# Fitting a minibinder to molybdenum cofactor guanylyltransferase

A surface of short loops and strands poses two chemical problems: its nonpolar side chains need covering, while its exposed backbone needs hydrogen-bond partners once water is displaced. Such a site, on molybdenum cofactor guanylyltransferase from Thiomicrospira, was the target of a 75-residue minibinder.

Target sequence: MKKPAPLGVVILAGGRGQRMGGQDKGWLNLNDQPIITHLLSQWRQSFAGPIVISANRNLADYQALGCLVVTDESVPMGDSTRPYQGPLVGILAAMQTELAEKWLTWPVDAPRLPNWYFNEFANKFNDPNNWLVESYQNSHREPLHIGVDTCLKSHLIDYLKSGQRSVGEWCEDVKRHYPSHLAESIHFQQGVFNLNTPQDWFNYQQGAK

Starting binder: SEDGRTYYYLDQSGVLRKAKSRAEAEEAAGIIARIVAYLERQLAKGPNEETGLYPAQYEHFSRLLARQRELLARQ

Folding the sequences together gives this model.
């Protein structure tokens, strides 16, 4: 088999967008272009490796961007007749491609990639024994802004089979089982902003150019 | 660039991009081939929901495979 890339990115676009009226946030316009287009442009300035999009709707539109699109249904759990939902399923789907050894995650509703983000996470993975990198903004955990090693795939499968879906709780479970494989967390004051409500969207557009 | 030379690669969407280094260009050049191999493995499972891909995913992977094979041929 071909050797995986050292790093990959999974963009988590599978959310329901309930606080935005059920819209697929990846296709909301910012400055006359969809958010997903802005994100891909920004990631490509930082990163040449594999980018995977986790999505469950508008699949043809996402695929037209030229990235591999995986769905909750693409996760092979053996005989599972109930797909797992939530961002952990998208992360597992990326891991199962084996296109990369380590995966950096990014939720589609965060429209701006800080210029330091890739390097901070990549530097933590210079130690190949690090399997989990977490981040905190203003002392609050950012559960969808993490780095994970593909060797956690079996642990994640077992976690999801137990019916649990929380990324933050999964990270705590990883820490309990693999304490020697934890990188120092990344702590920052600002740089990540998620568009969760129409007010967030309005406020962002007032400050954006 | 390492010695003043400029290196390029095709990204996953077929856009020619300037590499930061020769090493980056070489790593990026292999990514399309890895995606092709992944898609070939998945499609070999067939569009059987019990042993392979659901029909909608099979169709999407088939279209993506054709596109990625075109990009691979351009390398």
């Amino acid at each position: 088999m071909k050797k995986p890339a050292p790093l990959g990115v999974v963009i988590l676009a599978g959310g329901r967008g309930q606080r935005m009226g059920g819209q697929d946030k990846g296709w909301l316009n910012l400055n006359d272009q969809p958010i997903i287009t802005h994100l891909l442009s920004q990631w490509r300035q930082s990163f040449a490796g594999p980018i995977v999009i986790s999505a469950n709707r508008n699949l043809a539109d996402y695929q037209a961007l030229g990235c591999l699109v995986v769905t909750d249904e693409s996760v092979p759990m053996g005989d599972s007749t109930r797909p797992y939902q939530g961002p952990l399923v998208g992360i597992l789907a990326a891991m199962q491609t084996e296109l990369a050894e380590k995966w950096l995650t990014w939720p589609v509703d965060a429209p701006r990639l800080p210029n330091w983000y890739f390097n901070e996470f990549a530097n933590k993975f210079n130690d190949p024994n690090n399997w989990l990198v977490e981040s905190y903004q203003n002392s609050h955990r950012e559960p969808l802004h993490i780095g994970v090693d593909t060797c956690l795939k079996s642990h994640l499968i077992d976690y999801l089979k137990s019916g649990q879906r929380s990324v933050g709780e999964w990270c705590e479970d990883v820490k309990r089982h693999y304490p020697s494989h934890l990188a120092e967390s990344i702590h920052f004051q600002q740089g990540v902003f998620n568009l969760n409500t129409p007010q967030d969207w309005f406020n962002y557009q007032q400050g954006a150019k | 660039s390492e010695d003043g030379r400029t290196y390029y690669y095709l990204d996953q969407s077929g856009v020619l991009r300037k590499a930061k280094s020769r090493a980056e260009a070489e790593e990026a050049a292999g990514i399309i081939a890895r995606i092709v191999a992944y898609l070939e493995r998945q499609l070999a499972k067939g569009p059987n929901e019990e042993t392979g891909l659901y029909p909608a995913q099979y169709e999407h992977f088939s279209r993506l495979l054709a596109r990625q094979r075109e990009l691979l041929a351009r390398q």

Each variant was compared with the template, the best design so far. Every structure, and every gain, loss or tie, was computed rather than measured.

## 1. Positions 9 and 41

The first variant changed the binder from Y to F at position 9 and R to S at position 41. Y9, on the first strand, lay against target A48, while R41, on the first helix, grazed target T97. The pair scored far below the template. F9 still met A48, and S41 had no steady partner. Losing either the hydroxyl or the arginine could have been responsible.

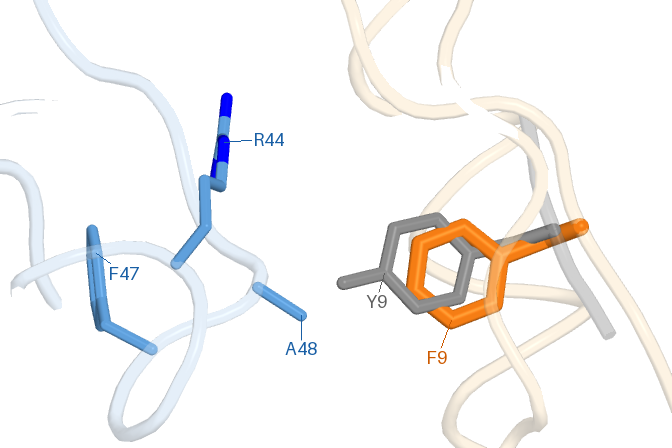
Y to F at position 9, with the old side chain gray, the new one orange, and target R44, F47 and A48 blue. The close-ups each come from a single predicted structure, whose polar contacts are dashed; only those that persist from model to model count as bonds in the text.

## 2. Positions 41 and 67

R to N at position 41 accompanied R to V at position 67, where the second helix had hydrogen-bonded to the backbone of target A64. This variant scored below the template. Neither replacement kept a steady contact, and binder R34 lost its bond to the target K3 backbone. The missing hydrogen bonds plausibly contributed.

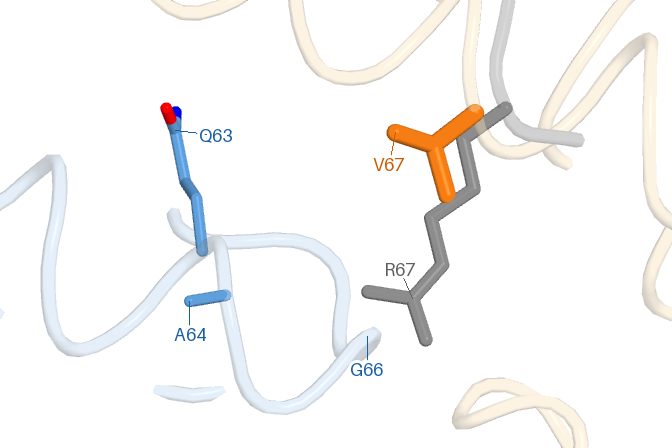
R to V at position 67, near target Q63, A64 and G66.

## 3. Positions 13 and 41

S to P at position 13 altered a loop residue that brushed target L65 and G66, and R to K at position 41 altered the neighbor of target T97. The result scored far below the template. P13 met target C67, while K41 found no lasting partner. Proline may have strained the loop, although all three variants lacking R41 had lost ground.

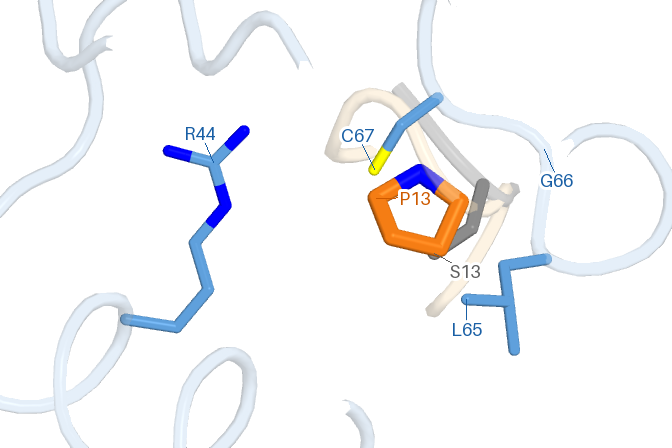
S to P at position 13, near target L65, G66 and C67.

## 4. Positions 63 and 67

R to A at position 63 removed an unengaged side chain, and R to H at position 67 replaced the donor to target A64. The variant scored about level with the template. Neither new residue held a contact, so the A64 bond appeared dispensable, hinting that variant 2 had suffered from N41 or from valine itself.

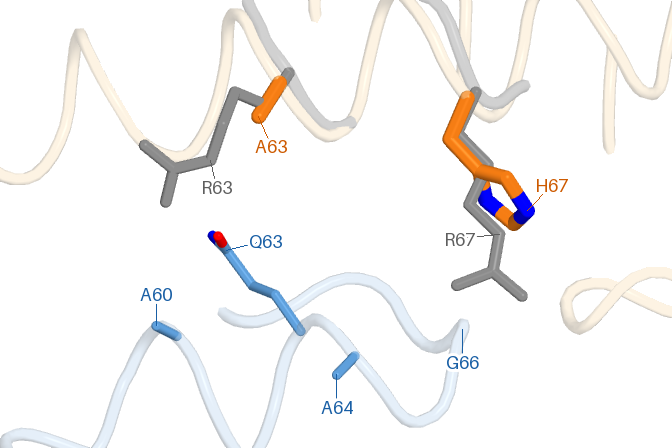
R to H at position 67 and R to A at position 63, near target Q63 and A64.

## 5. Positions 27 and 34

Two mutations shortened side chains on the first helix: E to S at position 27 and R to A at position 34. E27 had touched target P6, and R34 had lain along target K2, K3 and P4, bonding to the K3 backbone. Together they scored far below the template, and no reliable binding arrangement emerged. R34, with its broader reach, seemed the likelier loss.

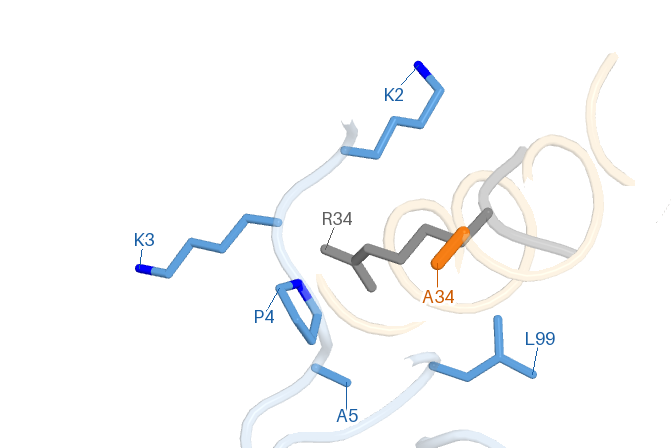
R to A at position 34, laid onto the template's pose beside target K2, K3 and P4.

## 6. Positions 30 and 35

G to E at position 30, previously without a steady contact, came with I to M at position 35, which rested on target L99. This variant scored above the template and replaced it. M35 spanned target L68 and L99, whereas E30 only skimmed target K3. Binder Y38 also reached L99, and binder R34 moved its hydrogen bond from the K3 backbone to that of L99. Flexible methionine may have fitted the leucines better, though neither mutation was tested alone.

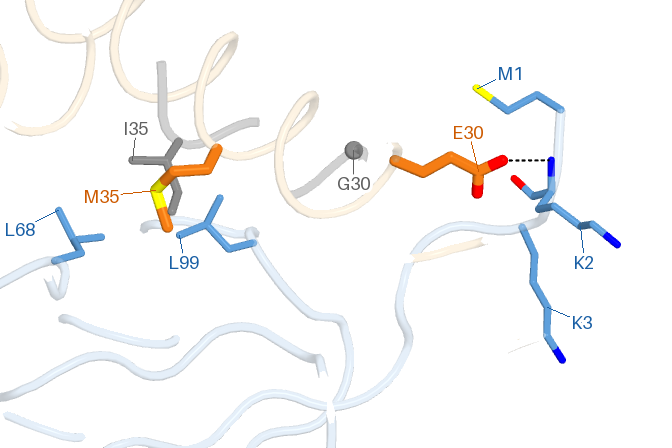
I to M at position 35 and G to E at position 30, near target K3, L68 and L99.

## 7. Positions 27 and 56

E to S at position 27 returned, now with A to T at position 56. E27 had no steady partner in this template, and A56 grazed target Q63. The outcome was essentially a tie. S27 stayed unengaged and T56 only brushed target L59 and Q63, suggesting that neither exchange mattered much.

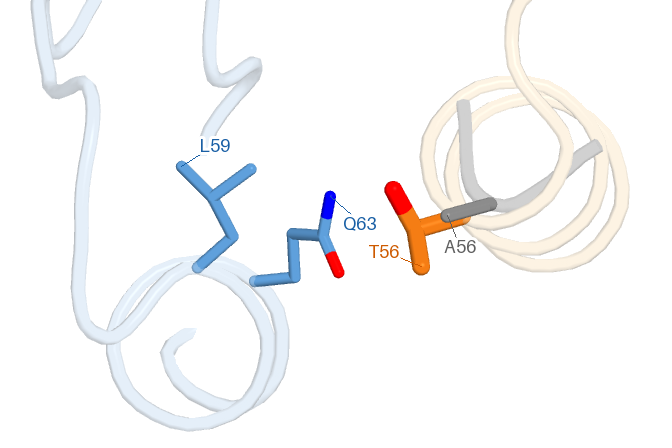
A to T at position 56, near target L59 and Q63.

## 8. Positions 35 and 54

M to S at position 35 and Y to N at position 54 replaced the methionine on target L68 and L99 and the ring on target E73. The variant scored far below the template and could not be placed with confidence. Small, polar serine probably covered the leucines poorly, though N54 may have shared the blame.

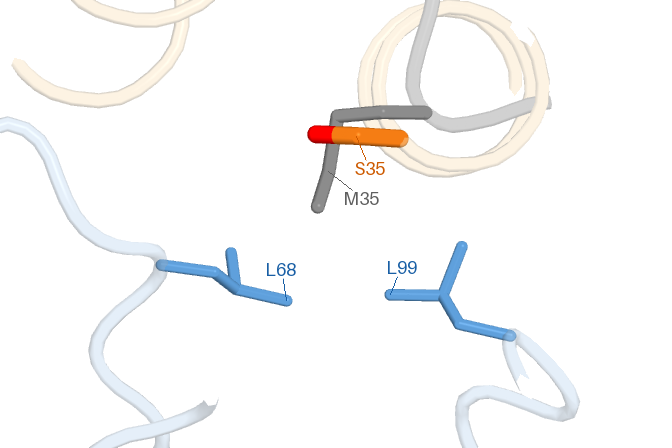
M to S at position 35, laid onto the template's pose beside target L68 and L99.

## 9. Positions 38 and 54

Y to L at position 38 replaced a ring touching target L68, T97 and L99, while Y to F at position 54 altered the one on target E73. The pair scored roughly even with the template. L38 kept only T97, and F54 disengaged. The binder shifted, bringing its L39 onto target L68 and its M35 onto target P50, which perhaps compensated.

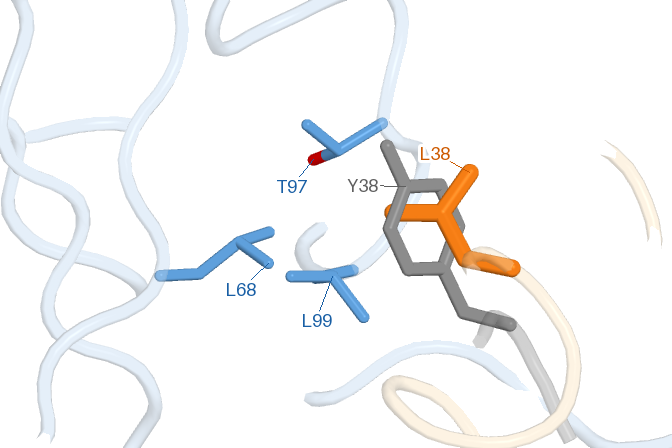
Y to L at position 38, near target L68, T97 and L99.

## 10. Positions 27 and 28

E to Y at position 27 and A to V at position 28 enlarged two residues lacking steady contacts. Scoring above the template, this variant was carried forward. Y27 covered target A5, P6 and G49, and V28 lightly touched target A48. In a shifted pose, binder Q12 bonded to the target I51 backbone, and binder M35 traded target L68 for P50. Aromatic rings stack well on proline and glycine, a likely benefit, though valine's share remained unresolved.

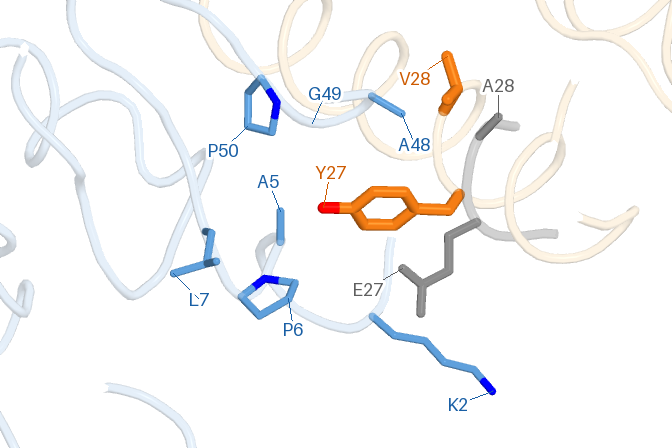
E to Y at position 27 and A to V at position 28, near target A5, P6, A48 and G49.

## 11. Positions 9 and 60

Y to V at position 9 removed the ring on target A48, and H to R at position 60 replaced a residue grazing target G66. The combination scored far below the template. R60 engaged target L59 and Q63, but V9 lost A48, and the binder moved, breaking its bond to target I51. The new contacts apparently could not offset these losses.

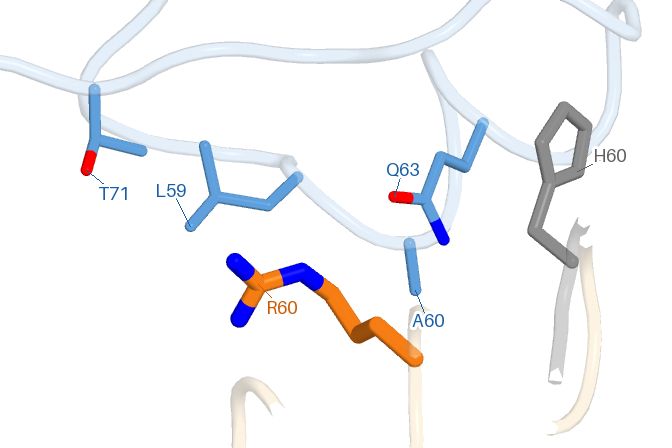
H to R at position 60, with the old binder laid onto the new pose near target L59 and Q63.

## 12. Positions 9 and 51

Y to I at position 9 again replaced the ring on target A48, alongside T to Y at position 51, an unengaged loop residue. The result scored below the template. Neither newcomer held a contact, and binder E24 also left A48. Like valine, isoleucine may have lacked the reach of a ring.

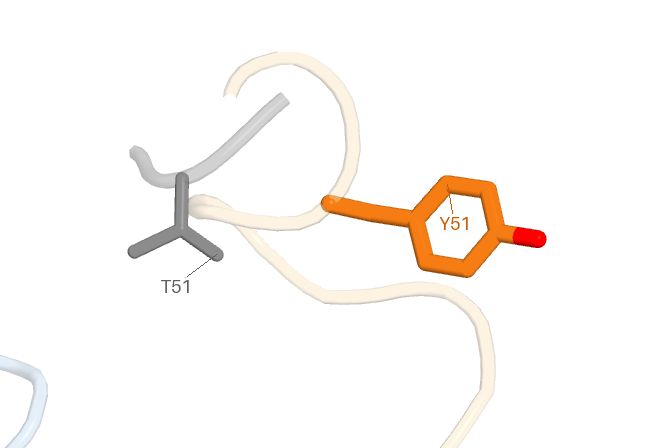
T to Y at position 51, with the old binder laid onto the new pose and no target residue close enough to draw.

## 13. Positions 12 and 51

Q to E at position 12 changed the residue bonded to the target I51 backbone, and T to D at position 51 changed one without a partner. This variant scored far below the template. E12 formed a salt bridge with target R44, but the pose shifted and the I51 bond vanished, while D51 stayed free. Glutamate lacks glutamine's hydrogen-bond donor, and its charge may have drawn the loop out of place.

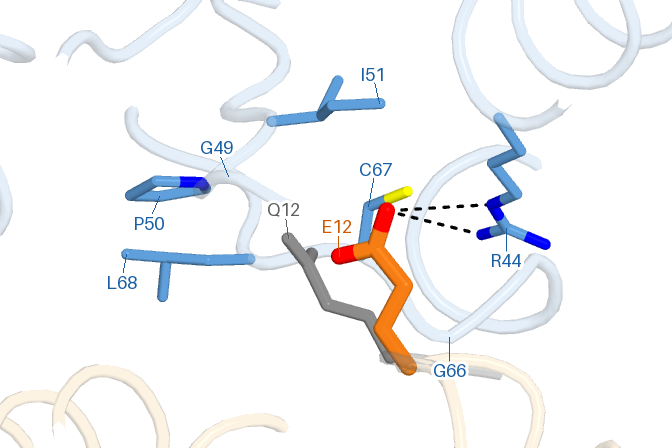
Q to E at position 12, near target R44, P50 and I51.

## 14. Positions 27 and 50

Y to W at position 27 enlarged the ring on target A5, P6 and G49, and E to Y at position 50 removed a negative charge near target E73. The two scored about level with the template, which was retained. W27 kept P6 and G49, and Y50 met target L59, T71 and E73. Either ring seemed acceptable at position 27, but the contacts left the lack of gain unexplained.

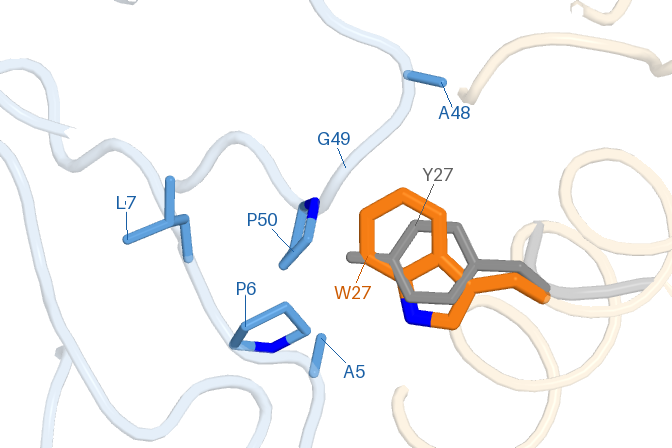
Y to W at position 27, near target A5, P6 and G49.

## 15. Positions 35 and 69

M to Q at position 35 put an amide where methionine touched target P50 and L99, while R to K at position 69 altered an unengaged residue. The variant scored below the template. Q35 kept only L99, K69 stayed free, and the displaced binder lost its bond to target I51. Since glutamine approaches methionine in length, polarity was the likelier problem.

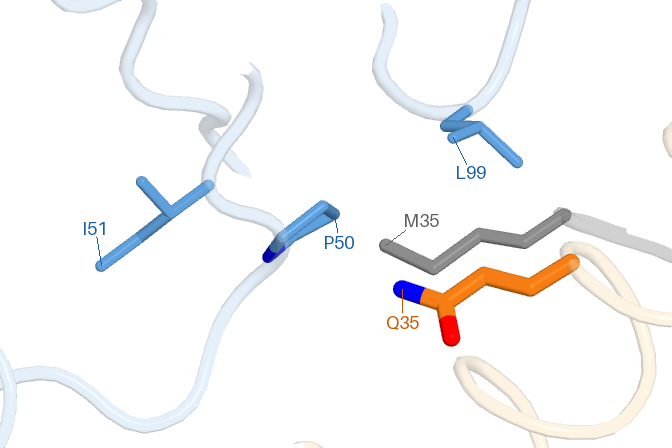
M to Q at position 35, near target P50, I51 and L99.

## 16. Positions 27 and 56

Y to R at position 27 replaced the ring over target A5, P6 and G49, and A to E at position 56 replaced a slight contact with target Q63. The pair scored far below the template. The binder docked differently, with R27 bonding to the target N126 backbone and touching target P128, and E56 unengaged. The largely nonpolar P6 patch may have suited arginine poorly, though E56 could also have contributed.

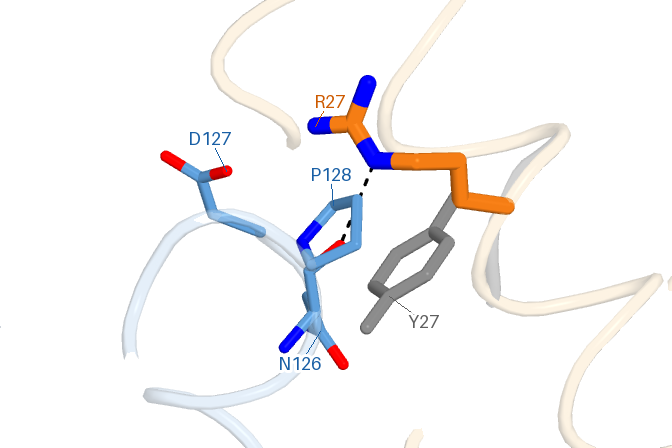
Y to R at position 27, with the old binder laid onto the new pose near target N126, D127 and P128.

## What the predictions favored

The best design was variant 10, which scored far above the start and had a confidently predicted interface. It carried E to Y at position 27, A to V at position 28, G to E at position 30 and I to M at position 35.

Final binder: SEDGRTYYYLDQSGVLRKAKSRAEAEYVAEIIARMVAYLERQLAKGPNEETGLYPAQYEHFSRLLARQRELLARQ

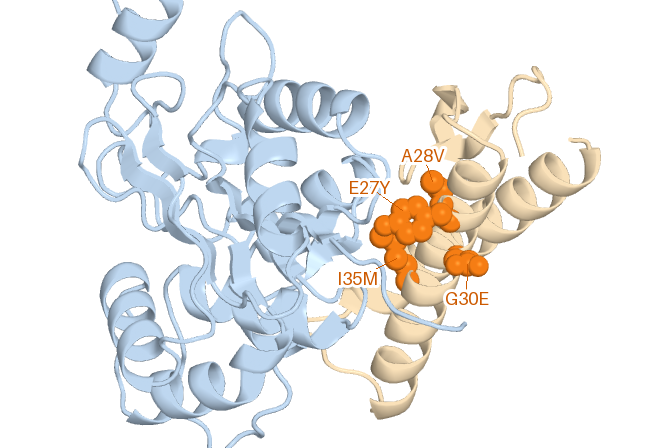
The final complex, with the target pale blue, the binder pale orange and the mutated side chains as orange spheres.

The predictions favored a nonpolar face on the binder's first helix: an aromatic ring at position 27 over target P6 and G49, isoleucine at 31 on G49 and P50, and methionine at 35 between P50 and L99. Binder Y38, L39 and F61 covered target L68.

Around this core, the preferred design bonded to exposed target backbone, using binder Q12, R34, R41 and Q57 to reach I51, E98, T97 and V69, respectively. It also kept binder Y9 against target A48.

The predictions disfavored polar residues at binder position 35, branched aliphatic residues at 9, glutamate at 12, arginine at 27 and the loss of R34 or R41. Because mutations came in pairs, each preference remained an inference. A new salt bridge or extra contacts did not improve predicted binding when the existing fit was disturbed.